Researcher: The target is an acyl-CoA thioesterase from Entamoeba: MTKEQIKLVKMVDLNPSSHLFAGTAASWFIEESYLCAYANYTENHFVCKAVKEMEIMKPINLGDVLKFSGVCKTGKTSVTVTMTVTRKEEVVMRGVVVFVNIDANGKPAPLCFGDNPQ

The starting design is a 74-residue minibinder: SIESFKLSSKDAAKISTYLSYKNNKEFSNRKDALKKFAKLAEEKPEEKTEKLIEKLKKADTFDDLEEAFEEFLS

Modelled complex:
């Protein structure tokens, strides 16, 4: 179960050293991981429980095209996304993000398989 | 392919979801999960596999999957 998405690194995304700002990278990393879980389980209400790991392994530069590739592991109430980010086949970020399905009271609930357009 | 079991892509997703949990494993694609399922089904009477698939098609939550698979594996 995988999902791939891309992002372009723009001038607005840079820190003072002209590399992708780590805060922006983290925001994209979590968002793309969420979209991976959501795309496979659209009838669920996911919240981010944990960012288990996020490593920026290489400086990321203006004009880089980043590919986000997530692989999902399921628990009873959760989806754990192992996210890999590449630039021209080179791994530049990796990590693990955990999402939990919640009920109307904000409590963990079993994954649902209702009528989704998968 | 598991055409003899008449599995939809929804059925395959449910099987993949449970087997990922049971084996604490990430499946790169649903075909790998279905191969593992086919192997498990070889060890069971055909009637058990048919009953499991019938229950999977009606399953709404993970609890439903767990119940169906526990019966299948018992």
């Amino acid at each position: 179960m995988t999902k791939e998405q891309i992002k372009l690194v723009k001038m607005v995304d840079l820190n003072p050293s002209s590399h992708l700002f780590a805060g922006t990278a983290a925001s994209w990393f979590i968002e793309e991981s969420y979209l991976c879980a959501y795309a496979n389980y659209t009838e669920n209400h996911f919240v981010c429980k944990a960012v288990k790991e996020m490593e920026i392994m290489k400086p990321i530069n203006l004009g880089d095209v980043l590919k986000f590739s997530g692989v999902c592991k399921t628990g009873k109430t959760s989806v754990t996304v192992t996210m890999t980010v590449t630039r021209k086949e080179e791994v530049v970020m990796r990590g693990v993000v955990v999402f939990v399905n919640i009920d109307a009271n904000g409590k963990p609930a079993p994954l649902c398989f209702g009528d989704n357009p998968q | 392919s598991i055409e003899s079991f008449k599995l939809s892509s929804k059925d395959a997703a449910k099987i993949s979801t449970y087997l990922s949990y049971k084996n604490n494993k990430e499946f790169s694609n649903r075909k790998d999960a279905l191969k593992k399922f086919a192997k498990l089904a070889e060890e069971k009477p055909e009637e058990k596999t048919e009953k499991l698939i019938e229950k999977l098609k009606k399953a709404d939550t993970f609890d439903d999957l767990e119940e169906a698979f526990e019966e299948f594996l018992s």

Where is the site?

Modeller: It takes in the target's Met1 and Thr2, Asn40 and Tyr41, a strand and loop from Val71 to Lys76, and a loop from Pro110 to Asn116. All structures and effects on binding here are computed estimates, untested by experiment.

Researcher: What does Asp60Arg do, in a binder loop?

Modeller: The start has no reliable placement on the target, so the aspartate's contacts are unknown. The change brings a large predicted gain and is carried forward. Arg60 forms a salt bridge with target Asp115 and a backbone-to-backbone hydrogen bond with Phe113. A positive charge probably suits that acidic neighbor better than a negative one.

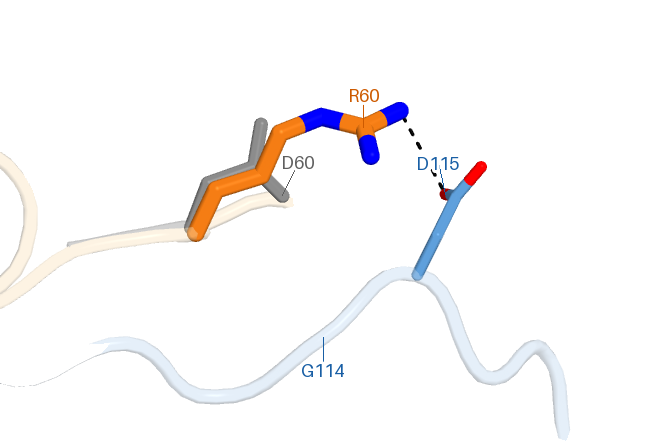
Asp60Arg near target Gly114 and Asp115, with the old side chain gray, the new one orange and target residues blue. These views use one predicted model apiece and draw its polar contacts as dashes; the text follows the consensus of the predictions, so the two can differ.

Researcher: And Thr61Tyr, next door?

Modeller: Thr61 only grazes the target loop from Pro110 to Phe113. Tyrosine scores far below the best design so far. The binder loses its defined position, perhaps because the ring is too bulky to sit beside that loop.

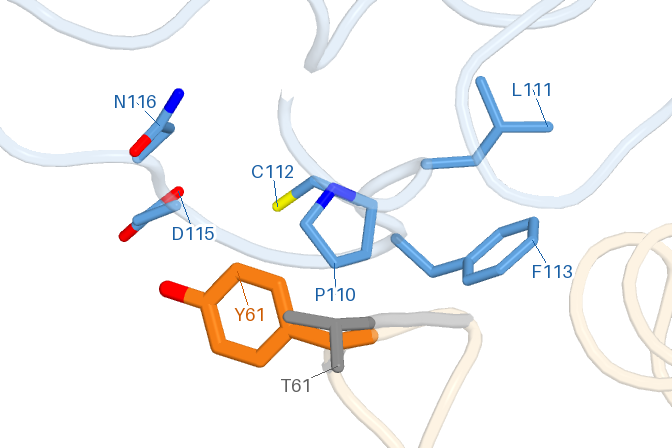
Thr61Tyr beside target Pro110, Leu111, Cys112 and Phe113.

Researcher: What about Thr17Gln, in the binder's first helix?

Modeller: Thr17 nestles against target Tyr41, Thr74 and Phe113, with a hydrogen bond to Tyr41 and another from its backbone to Thr74. Glutamine is predicted to be strongly deleterious. No dependable complex emerges, suggesting that a longer polar side chain does not fit.

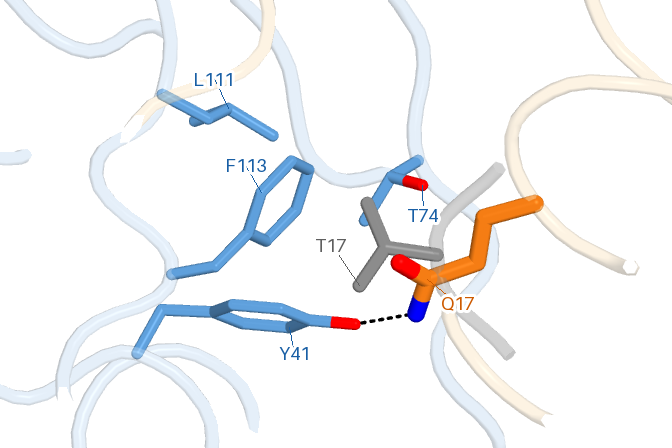
Thr17Gln among target Tyr41, Thr74, Leu111 and Phe113.

Researcher: How does Ser20Tyr fare, a turn along that helix?

Modeller: Ser20 hydrogen-bonds to both the backbone and side chain of target Thr74. The variant is much less likely to bind, by the model. Its placement is uncertain; tyrosine probably holds its hydroxyl too far out to replace serine's.

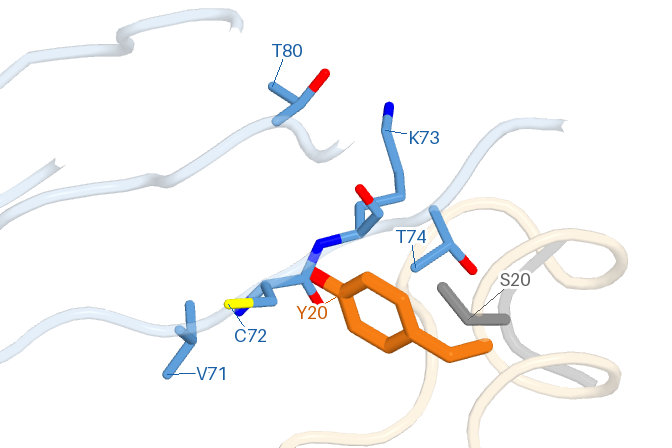
Ser20Tyr laid onto the earlier design's pose, near target Cys72, Lys73 and Thr74.

Researcher: And Thr17Pro?

Modeller: This replaces the threonine lying against target Tyr41, Thr74 and Phe113. The predicted loss is large, with no trustworthy pose. Proline lacks both the hydroxyl and a backbone amide hydrogen, so it may disturb the helix as well as the contact.

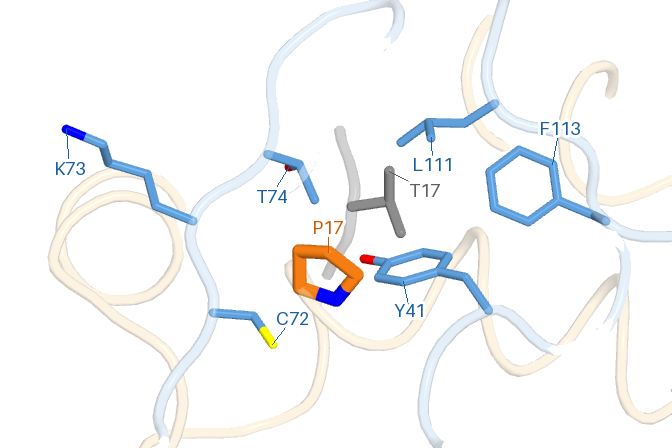
Thr17Pro laid onto the earlier design's pose, near target Tyr41, Thr74 and Phe113.

Researcher: What happens with Tyr21Phe, also in the first helix?

Modeller: Tyr21 rests on target Gly75 and Lys76. Phenylalanine scores far below the best design so far and cannot be placed reliably. That suggests the hydroxyl matters, though the contacts do not explain why.

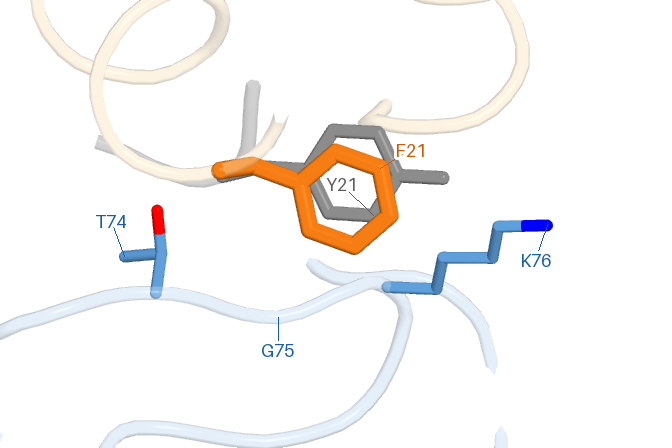
Tyr21Phe beside target Thr74, Gly75 and Lys76.

Researcher: And Phe62Val, in the binder's fourth helix?

Modeller: Phe62 lies against target Lys76 and shares a backbone hydrogen bond with Leu111. Valine gives a large predicted loss, leaving the interface unresolved. It is probably too short to cover the lysine's hydrocarbon stem as a ring can.

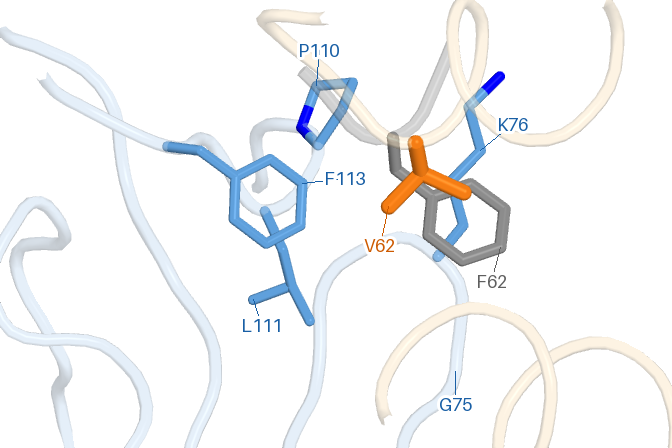
Phe62Val near target Lys76, Pro110 and Leu111.

Researcher: What does Ser20Glu do?

Modeller: It removes the serine bonded to target Thr74, and is predicted to be highly deleterious. No clear binding arrangement remains. Glutamate and tyrosine are both larger than serine, so space may be the shared problem.

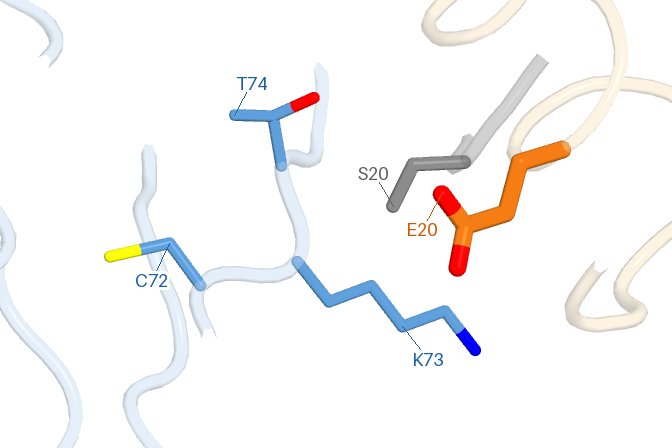
Ser20Glu beside target Cys72, Lys73 and Thr74.

Researcher: How about Arg30Glu, in the binder's second helix?

Modeller: Arg30 just brushes target Asn40. Glutamate scores below the best design so far. It makes no lasting contact, and the binder shifts. Binder Lys10 reaches target Met1, while binder Thr17 leaves target Tyr41 and bonds to Thr74 through its side chain instead of its backbone. The charge reversal may cost something indirectly, through that shift.

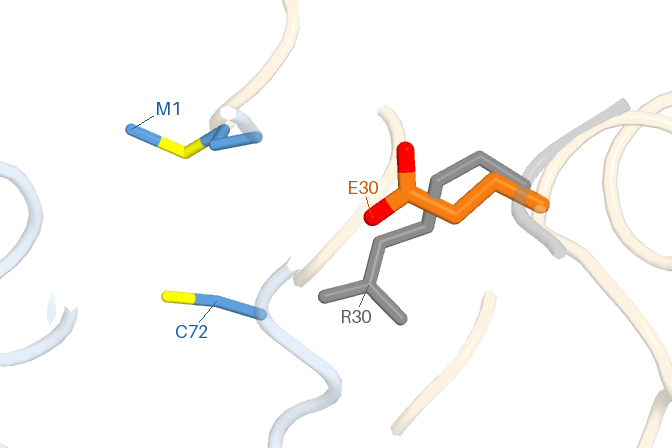
Arg30Glu near target Met1 and Cys72, with the old binder laid onto the new pose.

Researcher: And Glu46Lys, in the binder's third helix?

Modeller: Glu46 has no persistent partner on the target. The change is predicted to be neutral and is not kept. Lysine finds no partner either, which likely explains the indifference to charge.

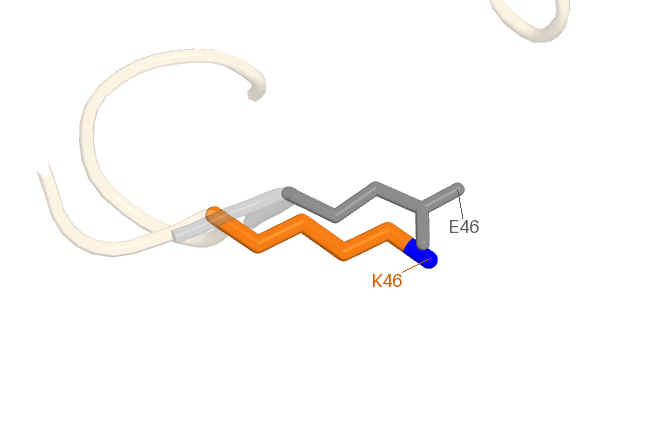
Glu46Lys, with no target residue close enough to be drawn.

Researcher: What about Thr17Leu?

Modeller: Again the threonine starts against target Tyr41, Thr74 and Phe113. With leucine, the model finds binding much less likely and settles on no convincing pose. Glutamine, proline and leucine all lack threonine's small, hydroxyl-bearing side chain, which this spot appears to need.

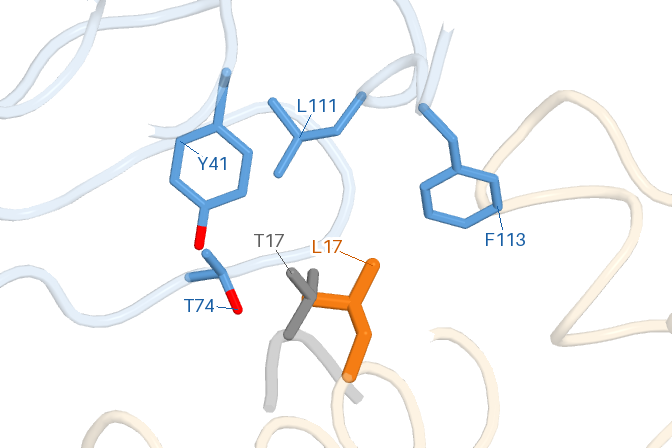
Thr17Leu among target Tyr41, Thr74, Leu111 and Phe113.

Researcher: How does the Tyr21Lys trial go?

Modeller: It replaces the ring lying over target Gly75 and Lys76. A large predicted loss follows, and the new contacts are uncertain. Repulsion from Lys76 could contribute, but uncharged phenylalanine also loses, pointing to a preference for tyrosine itself.

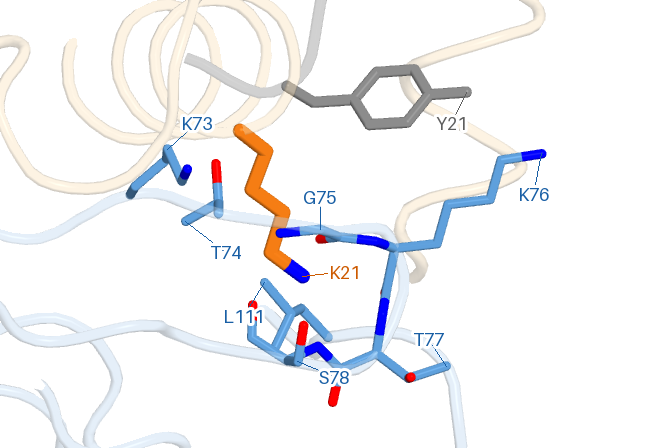
Tyr21Lys laid onto the earlier design's pose, near target Thr74, Gly75 and Lys76.

Researcher: And Phe62Asn?

Modeller: Here the old residue meets target Lys76 and, by its backbone, Leu111. Asparagine scores far below the best design so far, without a reliable placement. As with valine, the missing broad nonpolar surface is the likely cause.

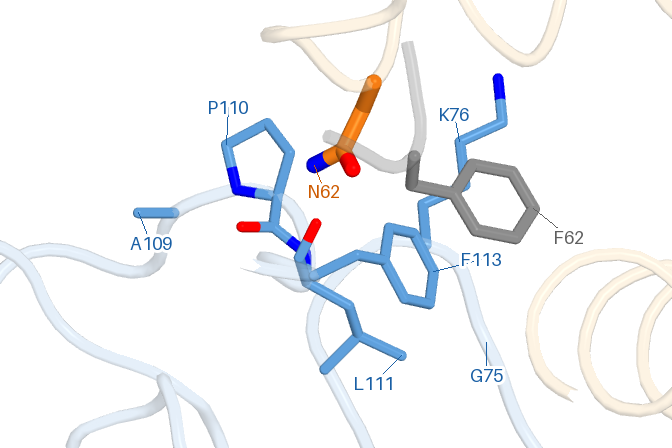
Phe62Asn laid onto the earlier design's pose, near target Lys76, Pro110 and Leu111.

Researcher: What does Glu26Ala do, in the loop after the binder's first helix?

Modeller: Glu26 touches target Val71 and Cys72 and hydrogen-bonds to Thr82. Alanine is predicted to be beneficial, and is kept alongside Arg60. It sits against target Val71 and Lys73. Binder Tyr21 gains a backbone-to-backbone hydrogen bond with target Thr74. Binder Phe27 gains one with target Met1, while giving up its bond to Cys72 and its packing against Tyr41 and Cys72. A small side chain may let the loop settle better along the target strand.

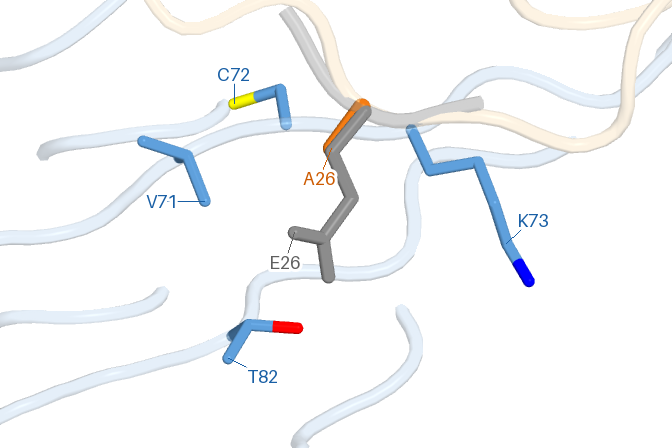
Glu26Ala near target Val71, Cys72, Lys73 and Thr82.

Researcher: And Asp63Gln, in the binder's fourth helix?

Modeller: Asp63 leans on target Pro110. Glutamine gives a predicted loss against the best design so far. It only skims the proline, so the shorter aspartate probably fits better.

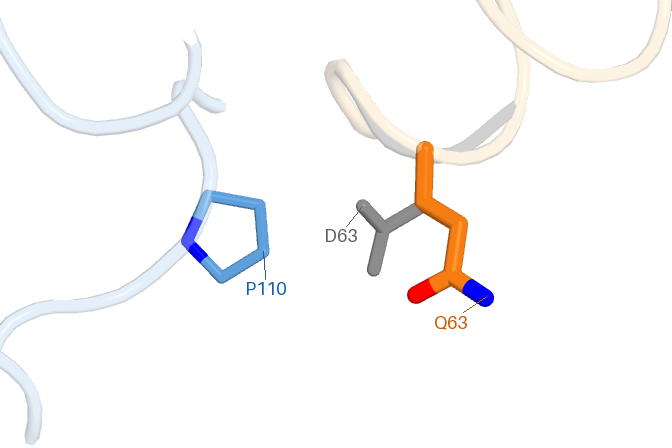
Asp63Gln beside target Pro110.

Researcher: What about Ala13Leu, in the binder's first helix?

Modeller: Ala13 makes no consistent contact with the target. Leucine scores above the best design so far and is carried forward. It reaches target Met1, Asn40, Tyr41 and Phe113, probably filling a largely nonpolar space that alanine leaves open. Hydrogen bonds also appear from the backbone of binder Ser28 to target Thr2, and from binder Arg30 to target Asn40.

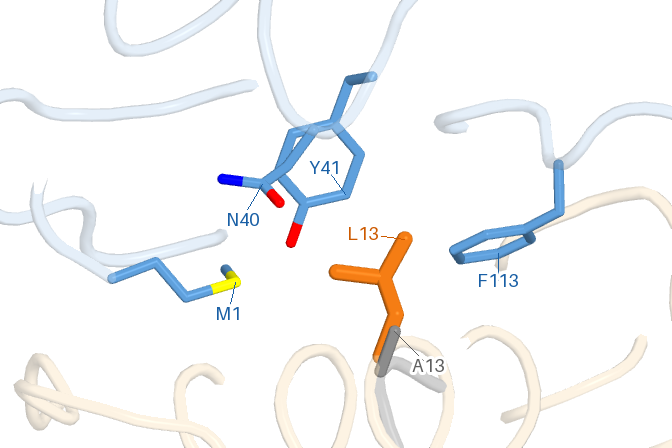
Ala13Leu among target Met1, Asn40, Tyr41 and Phe113.

Researcher: And Phe5Tyr, in the binder's opening loop?

Modeller: Phe5 has no regular target partner. Tyrosine scores about level with the best design so far and is not kept. The added hydroxyl apparently finds nothing on the target to hold.

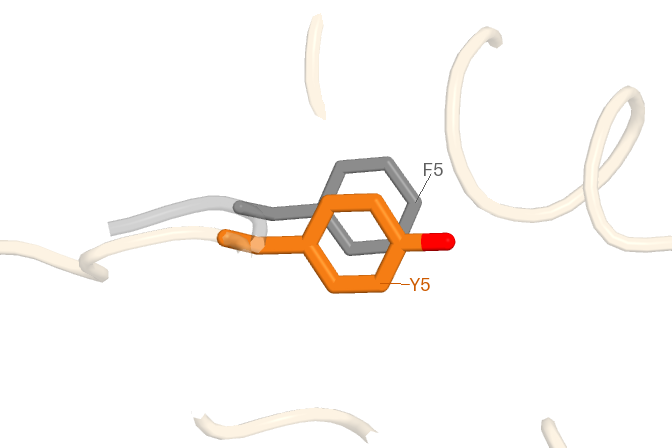
Phe5Tyr, with no target residue close enough to be drawn.

Researcher: Which design is best overall?

Modeller: The one combining Asp60Arg, Glu26Ala and Ala13Leu: SIESFKLSSKDALKISTYLSYKNNKAFSNRKDALKKFAKLAEEKPEEKTEKLIEKLKKARTFDDLEEAFEEFLS

It scores far above the start, and its interface is predicted with confidence.

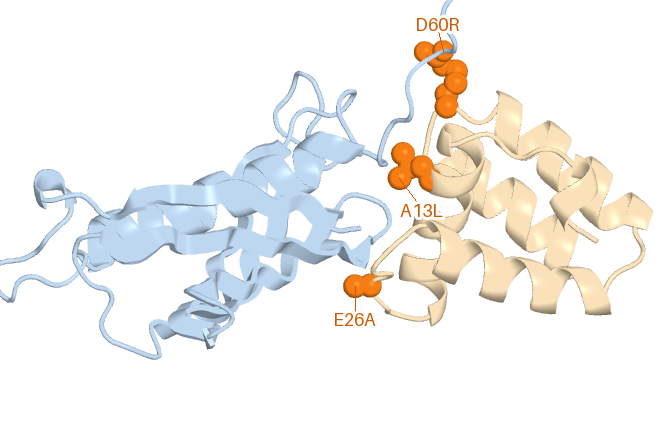
The final complex, with the target pale blue, the binder pale orange and side chains that differ from the start as orange spheres.

Researcher: What does this target want from a binder?

Modeller: The predictions favor a first helix with nonpolar Leu13 and small, hydroxyl-bearing Thr17 against target Tyr41 and Phe113. Further along, they favor compact Ser20 bonding to target Thr74, Tyr21 over target Gly75 and Lys76, and small Ala26 beside target Val71 and Lys73.

In the binder's other contact patch, they favor positive Arg60 at target Asp115, aromatic Phe62 on target Lys76, and short Asp63 at target Pro110. Binder Glu66 also forms a modelled salt bridge with target Lys76, though no trial tests it.

Within the binder, they argue against bulk at 20 or 61, replacing Thr17, removing the hydroxyl at 21 or the ring at 62, glutamine at 63, and acidic residues at 26, 30 or 60. The changes at 5 and 46, outside the interface, are predicted to make little difference.